Substitutions in a minibinder against uroporphyrinogen decarboxylase

The target is uroporphyrinogen decarboxylase (URO-D) from Sporobacter termitidis.

Target sequence: MLEDQLEYEDEIAAVCDMFADQQIQALQYFQYAPLPVKRVFFPLHKGMDGFISPKQYEKLYWKPLKKVMLALIDMGVTPFIYTEGRYETRLEQLADVPKGKVLYHFETVDMKEAKRILGNVACISGNLPIALMEFGKKAQVVAYCKYLIDTCAPGGGYIFDFSGSLENTKQENLDAMFDTLDTYK

Starting binder sequence: GSFFPQFIKIYPGANLIDEDVLNLPKTKMVPPPFLLFPMYIEVPDDLSDDELEKIKKSLKKLIKVAPENSRKVLKQVYRQLFGDDDEYEDD

Modelled complex:
Amino acid sequence: MLEDQLEYEDEIAAVCDMFADQQIQALQYFQYAPLPVKRVFFPLHKGMDGFISPKQYEKLYWKPLKKVMLALIDMGVTPFIYTEGRYETRLEQLADVPKGKVLYHFETVDMKEAKRILGNVACISGNLPIALMEFGKKAQVVAYCKYLIDTCAPGGGYIFDFSGSLENTKQENLDAMFDTLDTYK
Amino acid sequence: GSFFPQFIKIYPGANLIDEDVLNLPKTKMVPPPFLLFPMYIEVPDDLSDDELEKIKKSLKKLIKVAPENSRKVLKQVYRQLFGDDDEYEDD
């Protein structure tokens, strides 16, 4: 969707809001089963950073998504939002959630900015690059691990994790990651 | 590629999400049917036989009374937990 071509923006927003209501209604009976479900995983959310404005993202994507997230939170369930791509211009919007009720995983964001903006409201996770594990040097892996720990671990609310699914890795890089996690801070 | 979080190390803190959410045992991802925002329901994979039997009975009852959209979600959860069992379709 090109930024200049949203001629029916209000109508699209209304349809997305209606579908969010349908999603909430589809899940309403789930809360009465004695399942110990505390978390729901939302995979691969693209923020379309650089393609649509923050106002368009808020209206067309964030508002309906937040409605579903708030309904889950009201049912005692934690939304876990697993993002893909750049999200820097979305971080301020992601912070507009109830404190302590949401978990975000990031692939390609500045984790210092994510921690600064989200660290008082949500748990954040990510973003050790999987390409670094497969193709990088041991020293690069160690340095990135230390960067994440130094940046994201203070104050807590951080889960150390890869930027995505680790399918291939040099064994020395995996060993170095675990050694760093065991010994650094 | 795969989208499974590994949760390699948890750093809890004062603004922490509820600890029982972070320390969930291994979970089974249960995809529901068509939804605006695709999602997976995380269900612990170490439930006792007694807990599973209670869940099975409850899901069968709810499937009978739930509206169509909710019934689809409940049937998907049932199938993923207990397999393709014709009993839930009749009950």

All structures here are computed, and every binding outcome is a prediction drawn from them rather than a measurement.

Should the binder carry I8M+I41P+A66P, its predicted affinity falls. Originally, strand residue I8 packs against target F160, F162 and M177, I41 against target F30 and V37, and loop residue A66 against target Y29. The variant has no reliable pose. Proline lacks an amide hydrogen and may disturb the strand at 41, but the three effects cannot be separated.

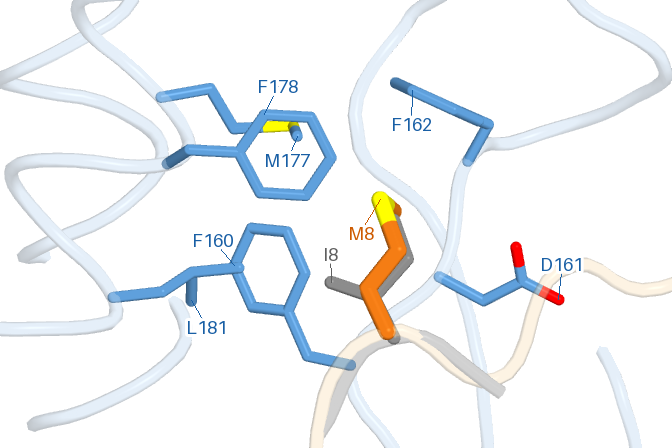
I8M near target F160, F162 and M177, with the old side chain gray, the new one orange and target residues blue. Here and below, any dashes link polar atoms that lie close in one sampled model; only those that persist from model to model count as bonds in the text.

When F37I+P44I is introduced, the modeled complex is much weaker. The binder's loop residue F37 normally sits among target F42, Y61, P64, L65 and V68, and its P44 rests on target P36. The variant cannot be placed confidently. Isoleucine may fill the hydrophobic pocket less well than a ring, though P44I could also contribute.

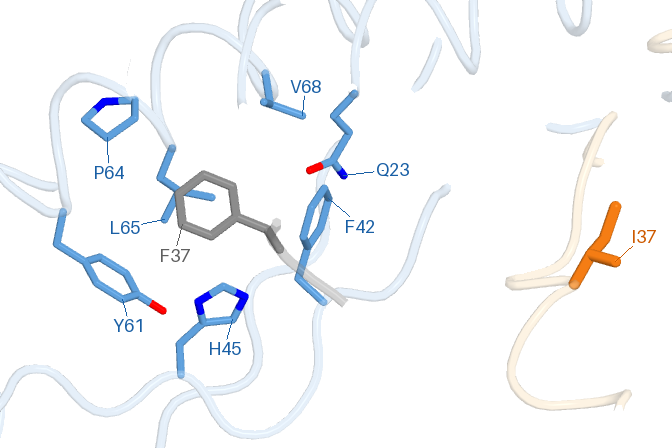
F37I laid onto the earlier pose, near target F42, Y61, L65 and V68.

In silico, the M39V variant's affinity improves over the starting design. This binder strand position keeps target V40 and F42 while giving up L27. Valine favors strands and is less flexible than methionine, which may outweigh the shorter reach. M39V is carried forward.

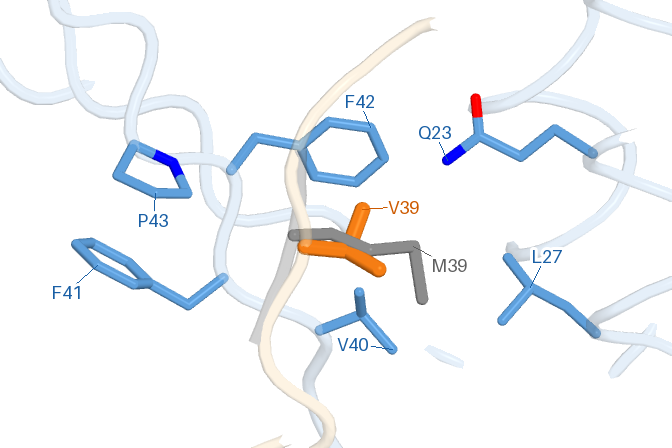
M39V beside target L27, V40 and F42.

When L36D+F37L+I41D is introduced into the best design so far, predicted binding declines sharply. No dependable pose emerges. Binder L36 had packed against target C16, F19 and A20, F37 in its pocket, and I41 against target F30 and V37. Placing two charges on greasy surfaces while removing the ring is plausibly costly.

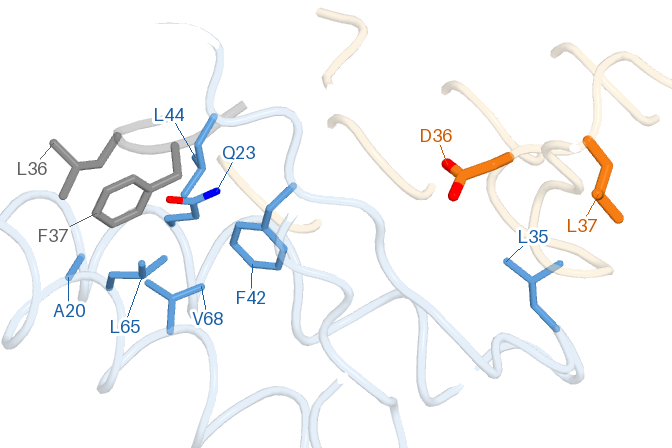
F37L and L36D laid onto the earlier pose, near target A20, Q23, F42 and L65.

For the L59N variant, binding probably deteriorates greatly. The binder's helical L59 only grazes target A33, and asparagine makes no lasting contact. Distant contacts shift too, with binder F7 leaving target R39. So small a local loss hardly explains the result; leucine may support the binder's own fold.

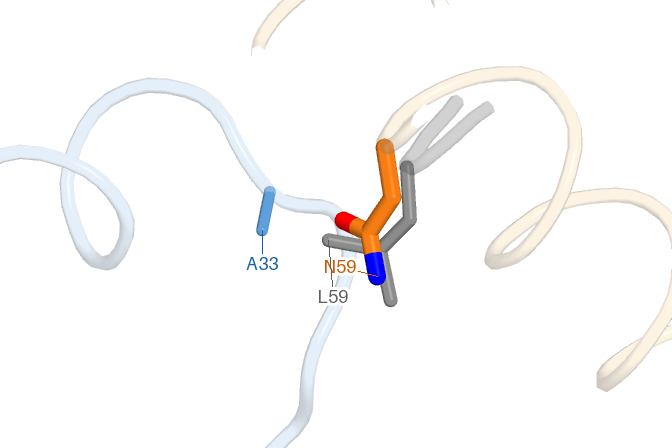
L59N beside target A33.

Should the binder carry K9L+F37M, its predicted affinity falls steeply. Strand position 9 still pairs with target F160 but loses a hydrogen bond to the target's L181 backbone. M37 keeps the backbone hydrogen bond to target Q23, yet packs only against L65. The emptier pocket is a likely cause, although no variant changes F37 alone to this point.

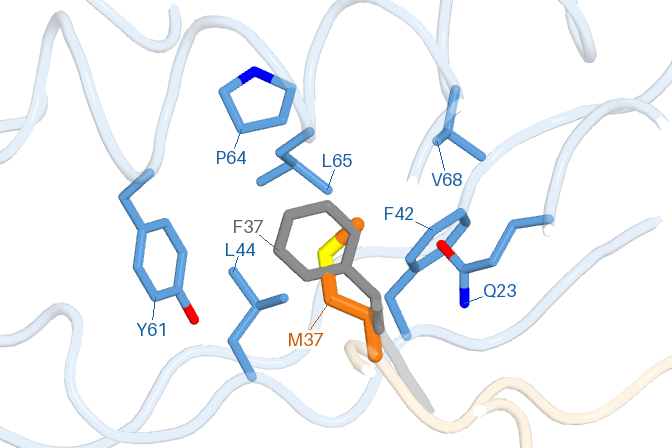
F37M among target Q23, F42, Y61, P64, L65 and V68.

When L22A+V43A is introduced, the modeled complex is weaker. Binder loop position 22 loses target I159, and strand position 43 goes from packing against target L35 to merely brushing it. Alanine appears too short to cover these hydrophobic spots.

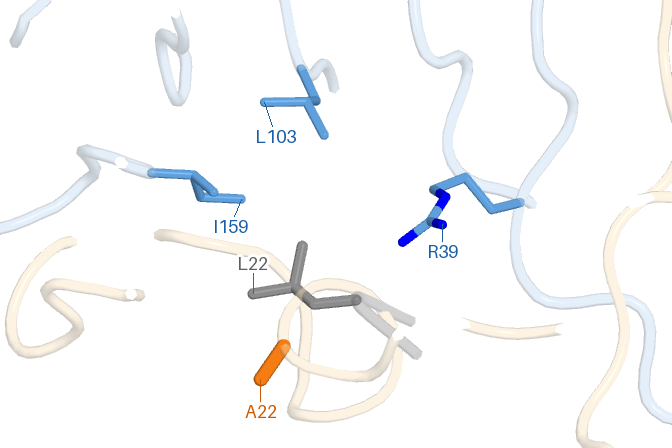
L22A near target R39, L103 and I159.

In silico, the I17V+L24F+L47V variant's affinity drops far below the best design so far. All three sit in binder loops. V17 retains target T78 but loses L103 and C123, F24 gains packing against target R39, and V47 nearly lets go of target P36. The losses may outweigh the gain, but none is isolated.

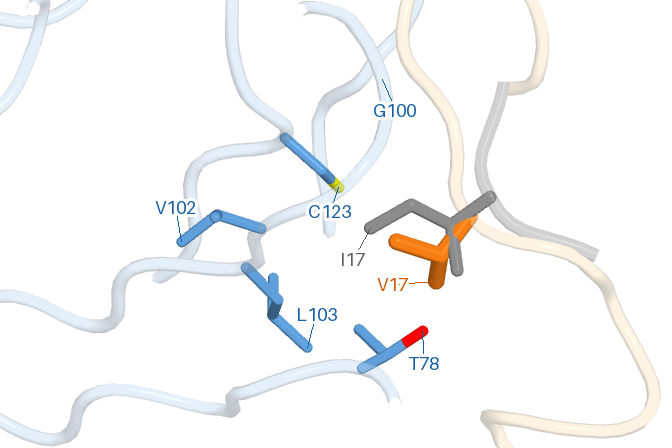
I17V near target T78, L103 and C123.

When L47F+L59K is introduced into the best design so far, predicted binding declines. The ring at binder position 47 trades target P36 for L35, and K59 has no steady target contact. As with L59N, a polar residue at 59 may unsettle the binder's helix packing.

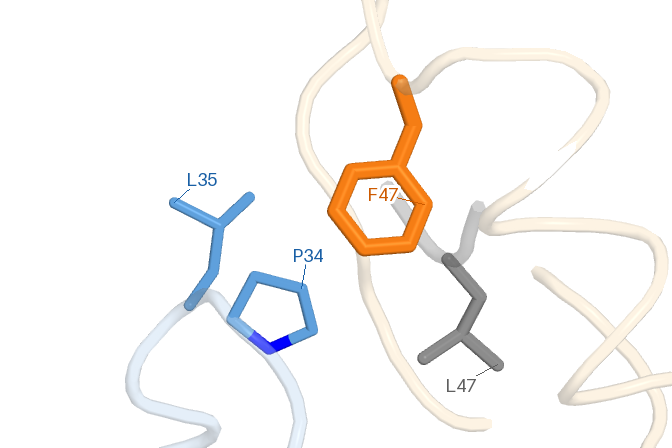
L47F near target P34 and L35, with the old binder laid onto the new pose.

For the L35P+E42D variant, binding probably improves. Binder position 35 formerly touched only target Q23; proline adds F19 and Q22 and may stiffen this loop. In the binder's strand, D42 preserves the salt bridge to target R39 and packing against F41, though backbone pairing with R39 drops out in this model. Both substitutions are carried forward, with the credit undivided.

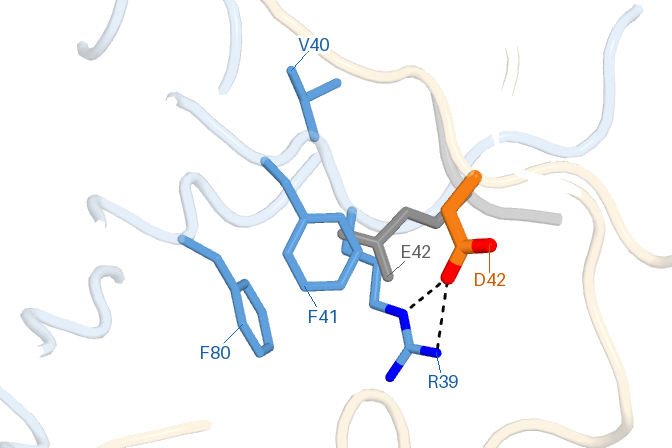
E42D beside target R39, V40 and F41.

Should the binder carry F34Y, its predicted affinity falls sharply. The binder's loop residue F34 lies along a target helix, against Q23, A26, L27 and F30. Tyrosine keeps only the first two. Its hydroxyl presumably fits poorly on this largely nonpolar surface, displacing the ring.

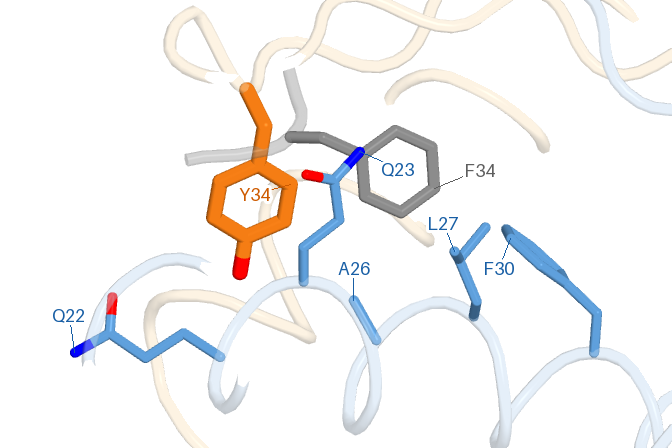
F34Y against target Q23, A26, L27 and F30.

When V39G+I55V is introduced, the modeled complex is much weaker. Binder G39 only skims target V40 and F42, whereas helical V55 gains packing against target P34 and L35. Glycine is the likelier culprit, since it removes the side chain and favors strands poorly.

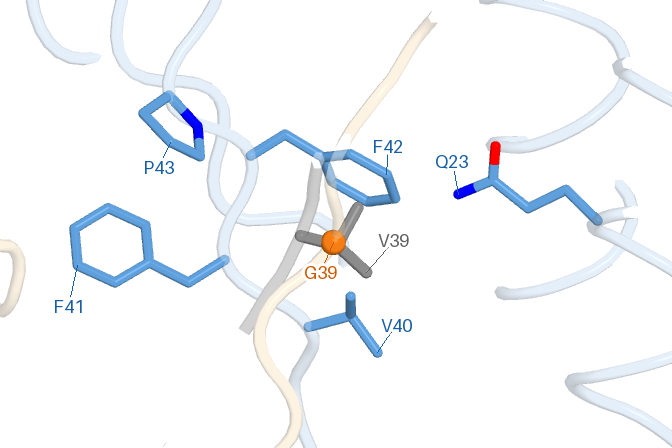
V39G beside target V40, F41 and F42.

In silico, the L16T+I55K+S70Y variant's affinity declines greatly relative to the best design so far. Its pose is uncertain. Previously, binder L16 lay along target G119 to C123, I55 grazed target A33 to P36, and helical S70 hydrogen-bonded to target Q25 beside A26 and Y29. A charge at 55 or a bulky ring at 70 could suit those surfaces badly.

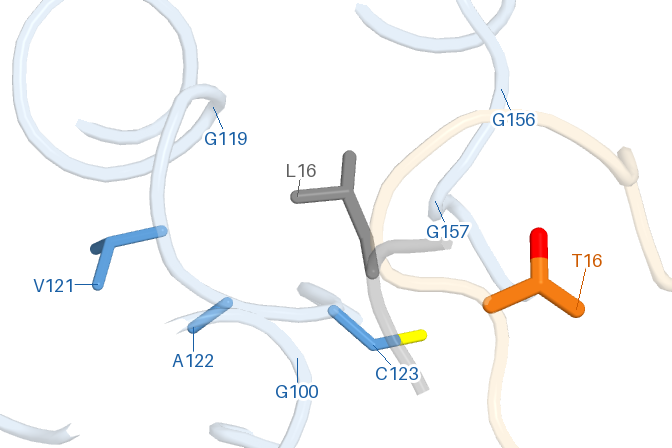
L16T near target G119, V121, A122, C123 and G157.

When L24Q+P35L is introduced into the best design so far, predicted binding declines steeply. Binder Q24 keeps target K38 but loses R39. Restoring leucine at 35 gives up target F19 and Q22, and neighboring binder F34 loses target Q23 and L27. This fits proline organizing the loop, though L24Q may share responsibility.

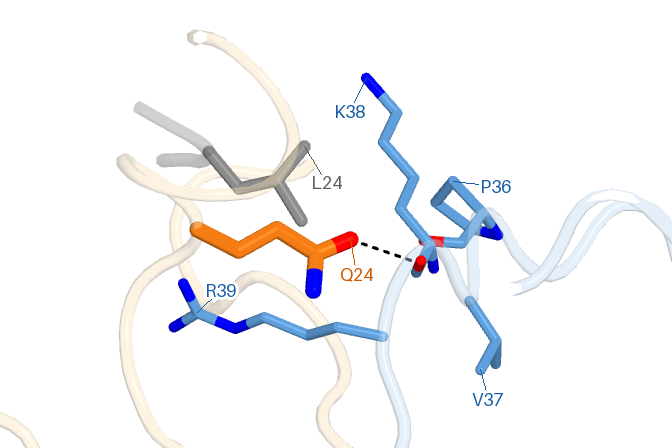
L24Q beside target K38 and R39.

For the L16G variant, binding probably persists about unchanged. The binder loop loses its packing along target G119 to A122 and its backbone pairing with C123, while binder L22 gains a backbone hydrogen bond to target R39. The leucine seems dispensable despite its contacts. The substitution is not kept.

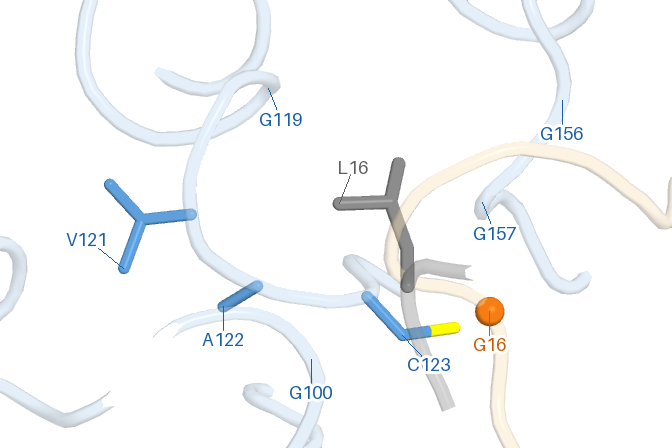
L16G near target G119, A122, C123 and G157.

Should the binder carry I17V+P32L+V77A, its predicted affinity rises. Binder V17 keeps target T78 and gains V102 but loses F80, L103 and C123. In a binder strand, L32 reaches target F30, which proline did not. Helical A77 retains target F30 and yields target L35 to binder L81. Added cover on F30 may explain the gain; I17V also appeared in a much weaker variant, so its own effect is unclear. All three are carried forward.

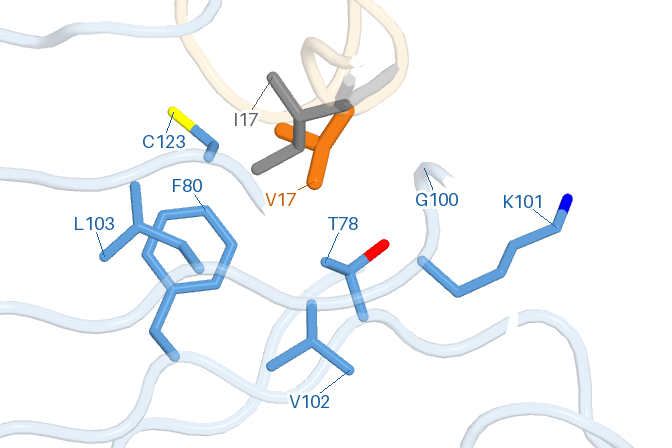
I17V near target T78, F80, V102, L103 and C123.

When Y11N+L36I is introduced, the modeled complex is about as tight as before. Binder N11 maintains strand pairing with target G157 and Y158 and adds a hydrogen bond to the latter's backbone. I36 touches target C16, F19 and P64, just as leucine did. Preserved pairing and hydrophobic packing may explain the tolerance. Neither is kept.

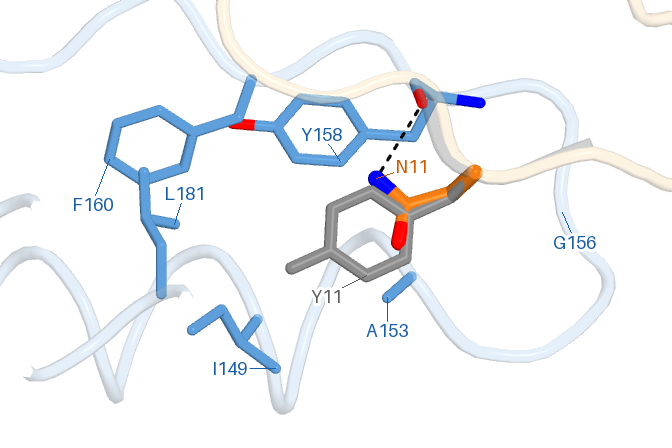
Y11N beside target A153 and Y158.

In silico, the V21A+V39T variant's affinity is on par with the best design so far. Binder A21 retains its backbone hydrogen bond to target R39 and its packing against F80, adding T78. Threonine at 39, branched like valine, still touches target V40 and F42, suggesting that shape matters there. Neither is kept.

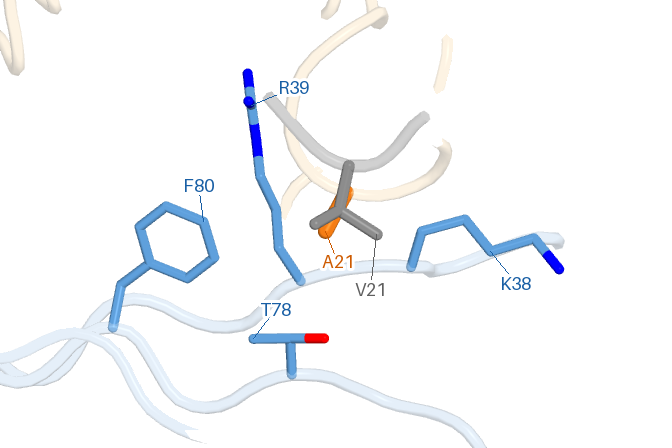
V21A near target R39, T78 and F80.

The best design overall carries I17V+P32L+L35P+M39V+E42D+V77A. It is predicted to bind far better than the start, with a confidently modeled interface.

Final binder sequence: GSFFPQFIKIYPGANLVDEDVLNLPKTKMVPLPFPLFPVYIDVPDDLSDDELEKIKKSLKKLIKVAPENSRKVLKQAYRQLFGDDDEYEDD

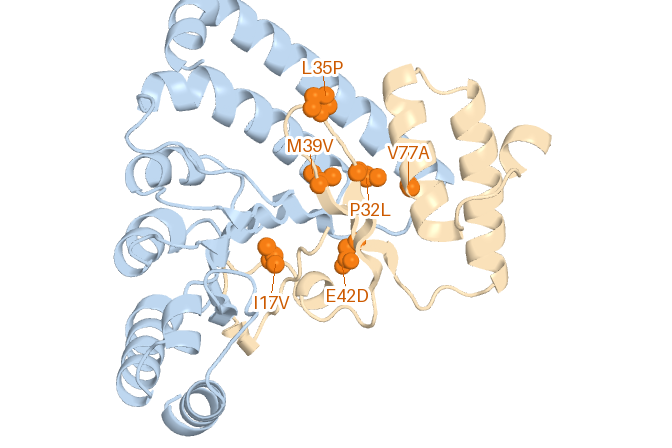
The final complex, with the target pale blue, the binder pale orange and side chains that differ from the start as orange spheres.

For this target, the predictions favor two stretches of backbone pairing: binder residues 8 to 11 along target G157 to F160, and 40 to 42 along target R39 to F41. They favor a small branched residue at binder position 39, and are compatible with either acid at 42 facing target R39.

Around these strands, the predictions favor hydrophobic cover. Binder F34 belongs against target A26 and L27, next to proline at 35 and an aliphatic residue at 36. Phenylalanine at 37 fills the pocket of target F42, Y61, L65 and V68; every replacement fares much worse, though always alongside other substitutions. Nonpolar residues at binder positions 32, 41, 59, 73, 74 and 77 surround target F30, while 11, 16 and 21 appear more forgiving.

The predictions argue most directly against tyrosine at binder position 34 and asparagine at 59. Combined variants also caution against glycine at 39, proline at 41, charges at 36, 41, 55 or 59, and trimming both 22 and 43 to alanine.